# Side-chain swaps in a nanobody directed at a DUF4252 protein

The target is a DUF4252 domain-containing protein from Ornithobacterium rhinotracheale, and the sequence used here may represent a single domain.

Target sequence: MKKVFLTLSFLAMSLTFAQVTPEFDKRLKDNQLTFDYPKSFENVPVIENAQMPYDFAIKMPNKDFEVRYRIVQALEGKNITAKDIDAYTLIAASNIGGVNKANRIMTLSSNDVKNEFNADFGSVTITEVKGDFTKNKYKYCYLVTLAKDKVATVYIMYLGNNVQEFRSLMDPIINSLKFK

The site combines a loop running from R104 to S109, a hydrophobic patch that includes L108, F117, V124, I126, Y142, V144 and I174, and the polar helical residues N111, D112, E116 and R167. The binder is a nanobody, numbered sequentially along its chain.

Starting nanobody: QVQLQESGGGLVQAGGSLRLSCAASGGPISNYDVAWFRQAPGKAREFAAGIGALDDSTDYEDSVKGRFTISRDNAKNTMYLQMNSLKPEDTAVYYCAADRPRVGGLSRDPNDYDYWGKGTQVTVSS

The two are predicted to dock like this:
Amino acid sequence: MKKVFLTLSFLAMSLTFAQVTPEFDKRLKDNQLTFDYPKSFENVPVIENAQMPYDFAIKMPNKDFEVRYRIVQALEGKNITAKDIDAYTLIAASNIGGVNKANRIMTLSSNDVKNEFNADFGSVTITEVKGDFTKNKYKYCYLVTLAKDKVATVYIMYLGNNVQEFRSLMDPIINSLKFK
Amino acid sequence: QVQLQESGGGLVQAGGSLRLSCAASGGPISNYDVAWFRQAPGKAREFAAGIGALDDSTDYEDSVKGRFTISRDNAKNTMYLQMNSLKPEDTAVYYCAADRPRVGGLSRDPNDYDYWGKGTQVTVSS
């Protein structure tokens, strides 16, 4: 009885030190991804969302800043191009904010996405957010789409209320998720 | 491939003004983070100012902040650097540079920029 309680306490302490959920850890490993959990963030529950499902979310406590991660495994036998990633970003932005709510979709530097994320392609936009996507908590999404050909596509949704603050808010987490 | 050509350099007295232009061809300048670097005699090439493609955010090296203004005219496919209150220490070759956007904003590292102009000399006399 006492050993079982101590074991449960140790497992609870181990889970307290675990940065990602077991489900997200499996998604990462199955898709050749790593996640370096950033300081000053905490987990938030994933809200079921048919418009734009996601696998994991973290936020800065006491700030209007949340990050959501969606991993989509590559289809067997399909190659991914830079044009595909821009299209995926447009579709995701439309699901997040509605039609015509995003800035231009911008293709990221291939050298930068390789060096920073070990990805082949990347794309970025900023979109307004539909109220029900975040239950009116956030106005904007800085959306980054990364892909490694034949491996996976990842959507990183940086959620906030002030477009001008995204750069500084993203700085501690920008490289948390990478391809192996 | 985008190609960049600077113009507008020259000799100016201290306290004066110049406007540098960077004309782009082979692609729309609006698709790129663009920056001005400068290289004084005997020094490394250093970041002066930049403007981001995604949100037009600007960044300035401390010694030029408040005196230099970067801008972009997408209809003319041209970036500008307005340089006011020029000092002798602003004497340098000024280079226009461009790169596809990166996550998190502009880089100050010249090695992160793929496309470069040939440079234009700015000389500020006492």

Each round makes one or more swaps in the best design so far, called the incumbent. All statements about binding derive from prediction, with structures and outcomes alike computed rather than measured.

## Round 1: N31T and R102L

Together, N31T and R102L give a predicted loss. In CDR1, position 31 gives up its hydrogen bond to target R104. In CDR3, leucine trades the arginine's salt bridges with target D112 and E116 for contact with L108, E116 and F117, and the nanobody shifts on the site. The lost polar contacts may be responsible, but neither swap can be blamed alone.

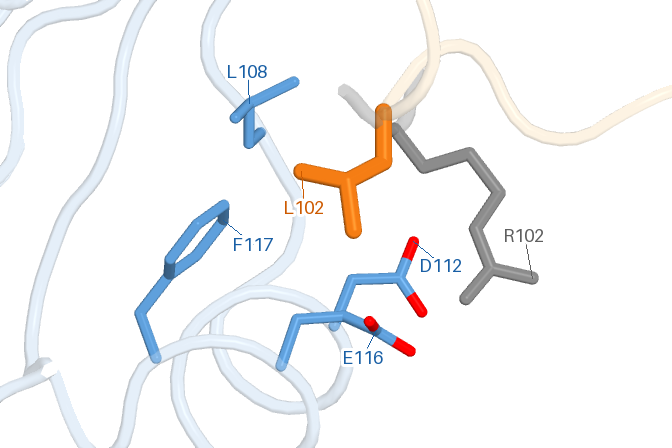
R102L is shown with the old side chain in gray, the new one in orange, and target L108, D112, E116 and F117 in blue. The close-ups each come from a single predicted structure, whose polar contacts are dashed; a bond that most other predictions lack is treated as absent in the text.

## Round 2: R102P

R102P underperforms the starting design in silico. Proline still rests against target D112 but forms neither salt bridge, and the neighbouring binder P101 loses its backbone hydrogen bond to target S109. Both charge and backbone geometry may contribute.

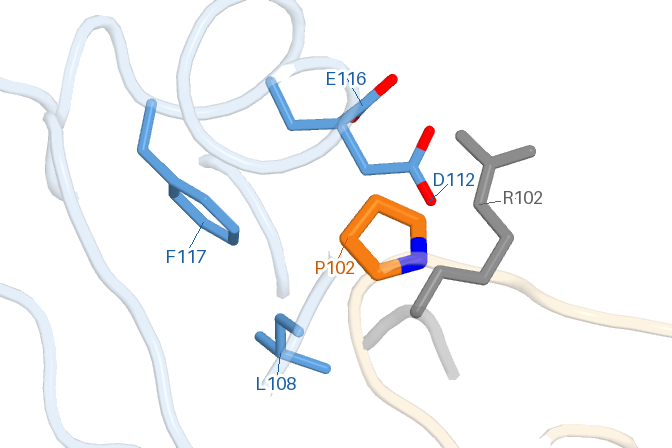
R102P is shown beside target L108, D112, E116 and F117.

## Round 3: G104T

Computed binding goes up with G104T, and this design becomes the incumbent. Glycine offers only a backbone hydrogen bond to target R167, whereas threonine hydrogen-bonds to target D112 and lies against E116. The backbone of binder V103 now bonds to R167 instead. A small hydroxyl-bearing side chain appears to suit this acidic edge.

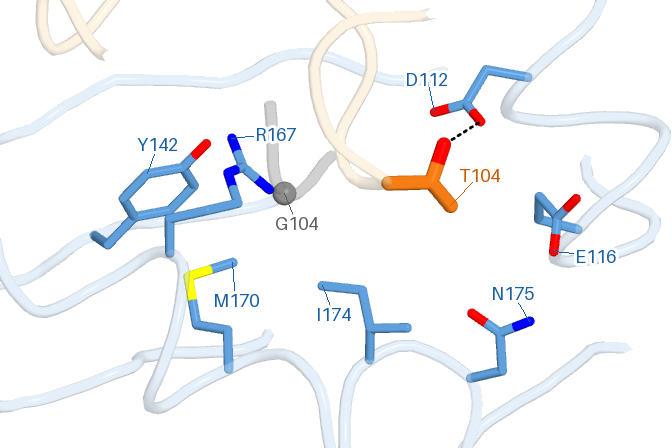
G104T is shown among target D112, E116, R167 and I174.

## Round 4: G105I

G105I brings a large predicted loss. The glycine only grazes target R167, yet with isoleucine the nanobody cannot be placed reliably. So slight a contact does not explain the result, though the loop may need glycine's small size or flexibility.

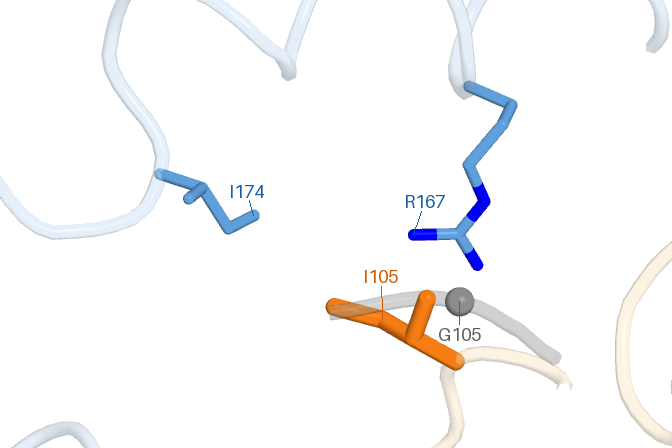
G105I is overlaid on the earlier pose, near target R167 and I174.

## Round 5: R102M and T104R

Pairing R102M with T104R leaves computed binding about level, so the incumbent stays. Methionine touches target D112 but loses the salt bridge to it and the hydrogen bond to S109, while the binder's new arginine forms salt bridges with target E116 and D171. One charge may compensate for the other, although the swaps are not separated.

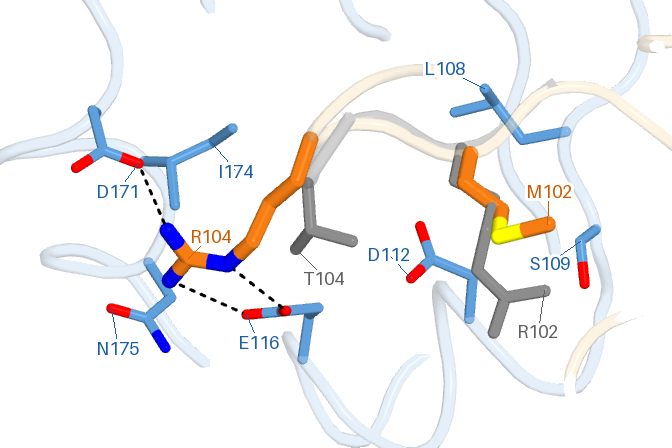
R102M and T104R are shown with target S109, D112, E116 and D171.

## Round 6: P101N

With P101N, computed binding goes down sharply. In the incumbent, proline sits against target M106 and shares a backbone hydrogen bond with S109; the variant has no dependable pose. Asparagine is more polar and flexible, and probably supports that arrangement poorly.

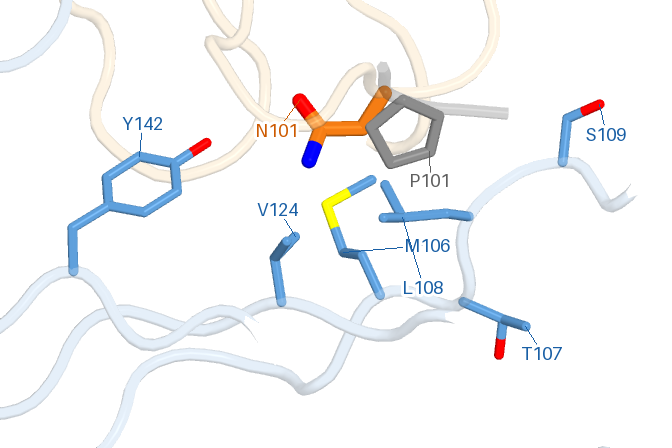
P101N is shown beside target M106, T107, L108 and S109.

## Round 7: R102N

R102N underperforms by a wide margin in silico. Arginine supplies a hydrogen bond to target S109 and a salt bridge to target D112, and no convincing complex emerges with asparagine. This short, neutral side chain presumably cannot span the same partners.

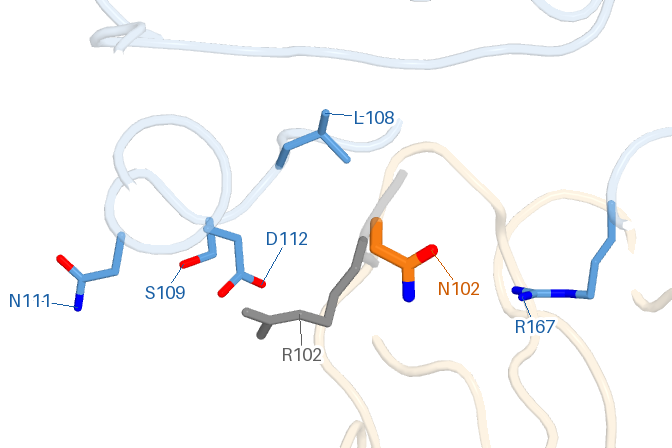
R102N is shown with target S109, N111 and D112.

## Round 8: T104D

The swap T104D produces a predicted loss. It replaces threonine's hydrogen bond to target D112 with a negative charge close to that same carboxylate, making repulsion a likely cause. Backbone hydrogen bonds to target R104 and R167 also disappear.

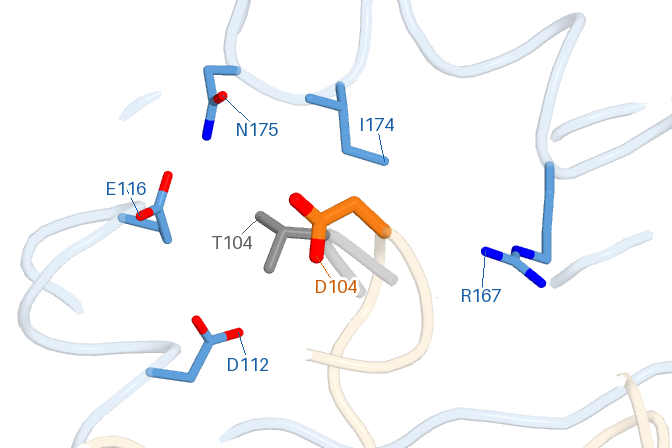
T104D is shown near target D112, E116 and R167.

## Round 9: P101L

A large predicted loss follows P101L. The variant has no trustworthy pose to compare with proline's contacts at target M106 and S109. Since a hydrophobic replacement fares as poorly as a polar one, the ring's constraint on the backbone is probably what matters.

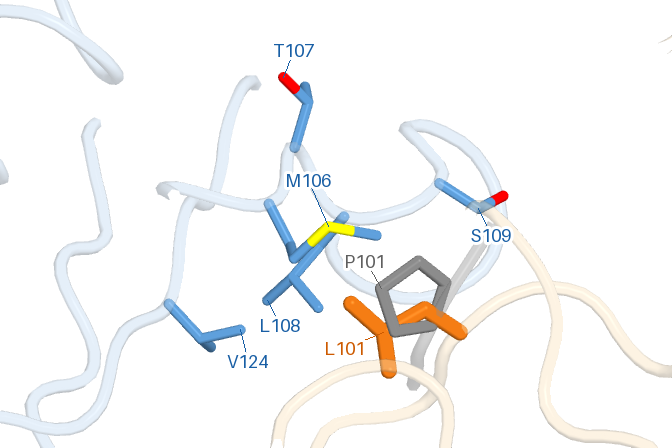
P101L is shown beside target M106, L108, S109 and V124.

## Round 10: R100G

R100G outperforms the incumbent in silico and is carried forward. Arginine leans on target S109, whereas glycine only brushes the loop from T107 to S109. Binder D99 now hydrogen-bonds to S109, and binder N31 meets target M106. Removing the long side chain may let other residues settle closer.

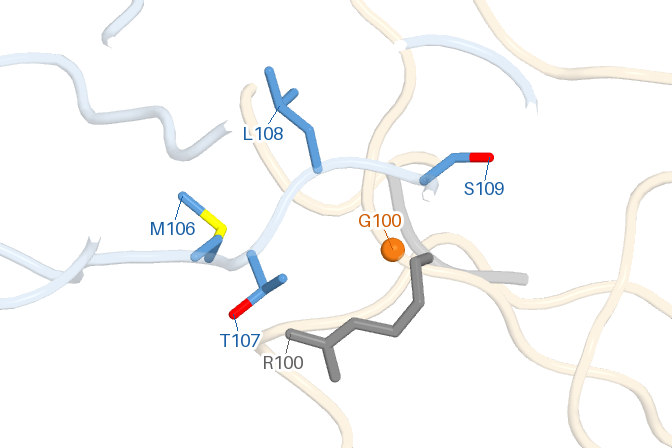
R100G is shown along target M106, T107, L108 and S109.

## Round 11: N31R and G105P

Computed binding goes down steeply when N31R is combined with G105P. Position 31, previously against target R104 and M106, keeps only a faint contact with M106. Proline reaches target Y142, F166, R167 and M170, but the pose moves, and binder S30 and D99 lose their hydrogen bonds to the target loop. New contacts apparently fail to offset these losses, with each swap's share unresolved.

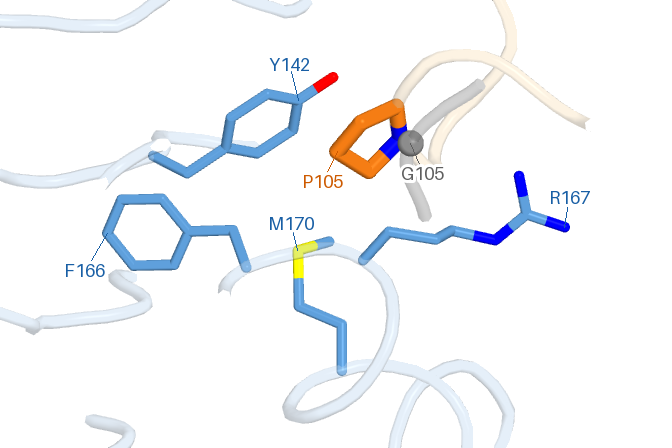
G105P is shown with target Y142, F166, R167 and M170, the old binder overlaid on the new pose.

## Round 12: R102Q

R102Q results in a predicted loss. Glutamine preserves the hydrogen bond to target S109 and contact with target D112, but lacks the salt bridge and the side-chain hydrogen bond to target N111. This suggests that arginine's charge and reach add something beyond polarity.

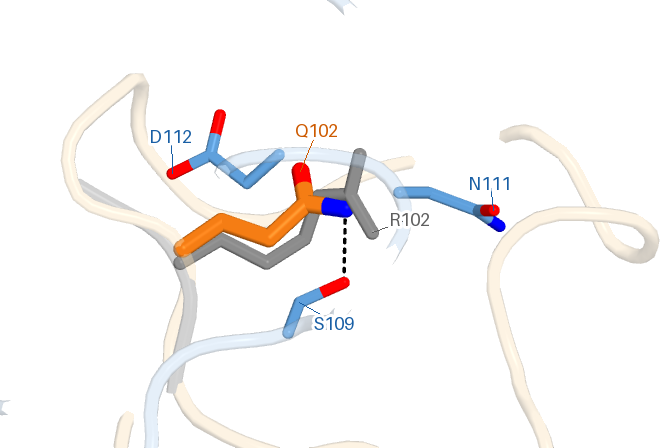
R102Q is shown with target S109, N111 and D112.

## Round 13: L54I and N111S

L54I and N111S together yield a predicted gain, and both enter the incumbent. In CDR2, isoleucine contacts the same target residues as leucine: M106, V124, I126 and Y142. Binder position 111 goes from no steady contact to a glancing one with target N111. These small differences neither explain the gain nor assign it to one swap.

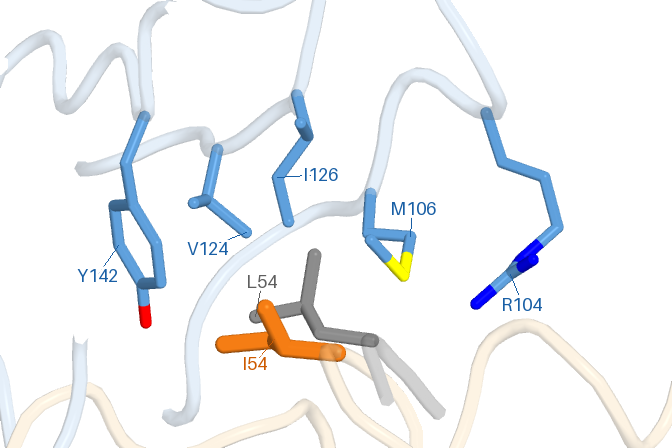
L54I is shown against target M106, V124, I126 and Y142.

## Round 14: R102L

Made alone, R102L underperforms heavily in silico. Leucine's side chain cannot reproduce arginine's bonds to target S109, N111 and D112, and the modelled placement becomes uncertain. Hydrophobic bulk seems a poor substitute for this polar network.

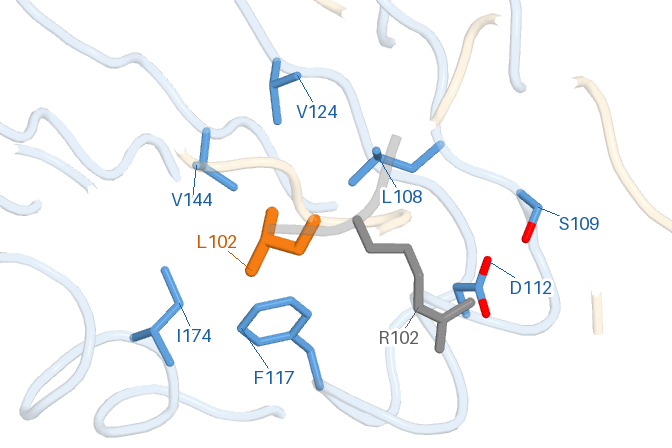
R102L is shown with target L108, S109, D112 and F117.

## Round 15: S30E and V103H

The combination of S30E and V103H causes a large predicted loss. In the incumbent, the S30 backbone bonds to target R104, and V103 nestles against target L108, Y142 and I174. The variant has no reliable pose. Polar histidine may fit the hydrophobic patch badly, but the glutamate could also contribute.

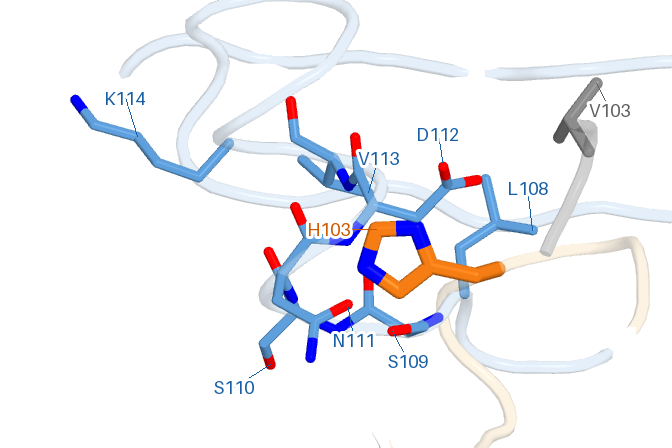
V103H is overlaid on the earlier pose, near target L108, S109 and D112.

## Round 16: S30A and V103L

Computed binding goes up with S30A and V103L, and both are kept. Alanine retains the backbone hydrogen bond to target R104. Leucine maintains valine's contacts and also reaches target F117 and V144. Fuller coverage of the hydrophobic patch is a plausible reason, although V103L is not tested alone.

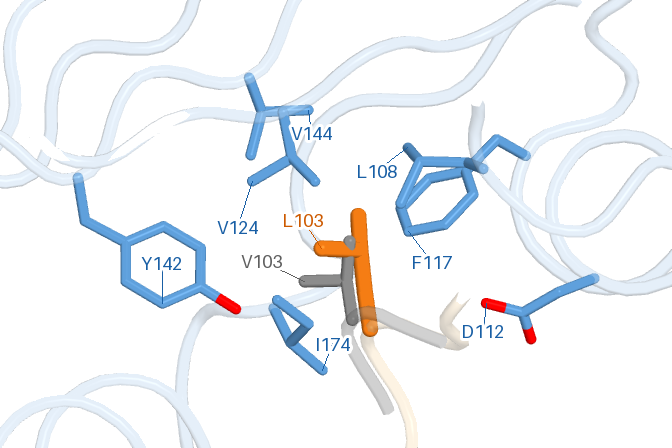
V103L is shown among target L108, F117, Y142, V144 and I174.

## Round 17: R102Y

R102Y sends computed binding far down. Arginine's bonds to target S109, N111 and D112 give way to a complex that cannot be modelled with confidence. Tyrosine can hydrogen-bond, but its rigid, uncharged ring is probably ill suited to these partners.

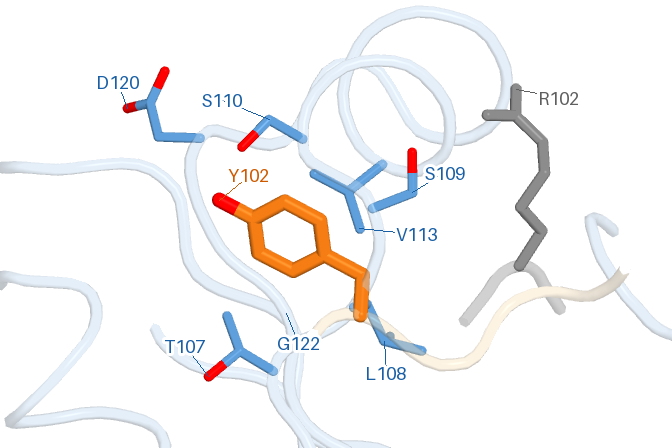
R102Y is overlaid on the earlier pose, near target T107, L108, S109 and S110.

## The best design and what the target favors

The best design comes from round 16 and carries S30A, L54I, R100G, V103L, G104T and N111S. It far outperforms the starting nanobody in silico, and its interface is predicted with confidence.

Final nanobody: QVQLQESGGGLVQAGGSLRLSCAASGGPIANYDVAWFRQAPGKAREFAAGIGAIDDSTDYEDSVKGRFTISRDNAKNTMYLQMNSLKPEDTAVYYCAADGPRLTGLSRDPSDYDYWGKGTQVTVSS

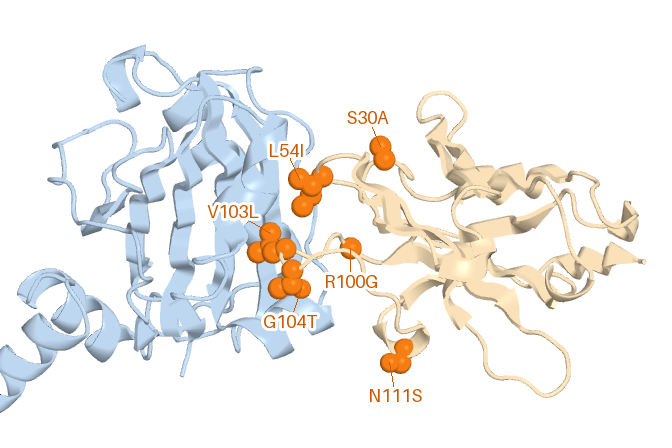
The final complex is shown with the target in pale blue, the binder in pale orange, and side chains that differ from the start as orange spheres.

The predictions favor an interface carried by binder positions 101 to 104 in CDR3. Proline at 101 lies against target M106 and L108 and pairs with the S109 backbone. Arginine at 102 links target S109, N111 and D112. An aliphatic residue at 103, leucine in the best design, covers the hydrophobic patch, and threonine at 104 hydrogen-bonds to target D112. Glycine is the preferred residue among those tried at 100 and 105. In support, binder I54 provides aliphatic contact around target V124 and I126, binder D99 and D55 engage target S109 and R167 respectively, and the backbones of binder A30 and A53 hold target R104.

The predictions disfavor replacing binder P101, enlarging G105, or putting a negative charge at binder position 104, and, less certainly, histidine at 103. They also argue against removing R102: computed binding holds level without it only when another arginine is introduced nearby, facing the target's acidic edge.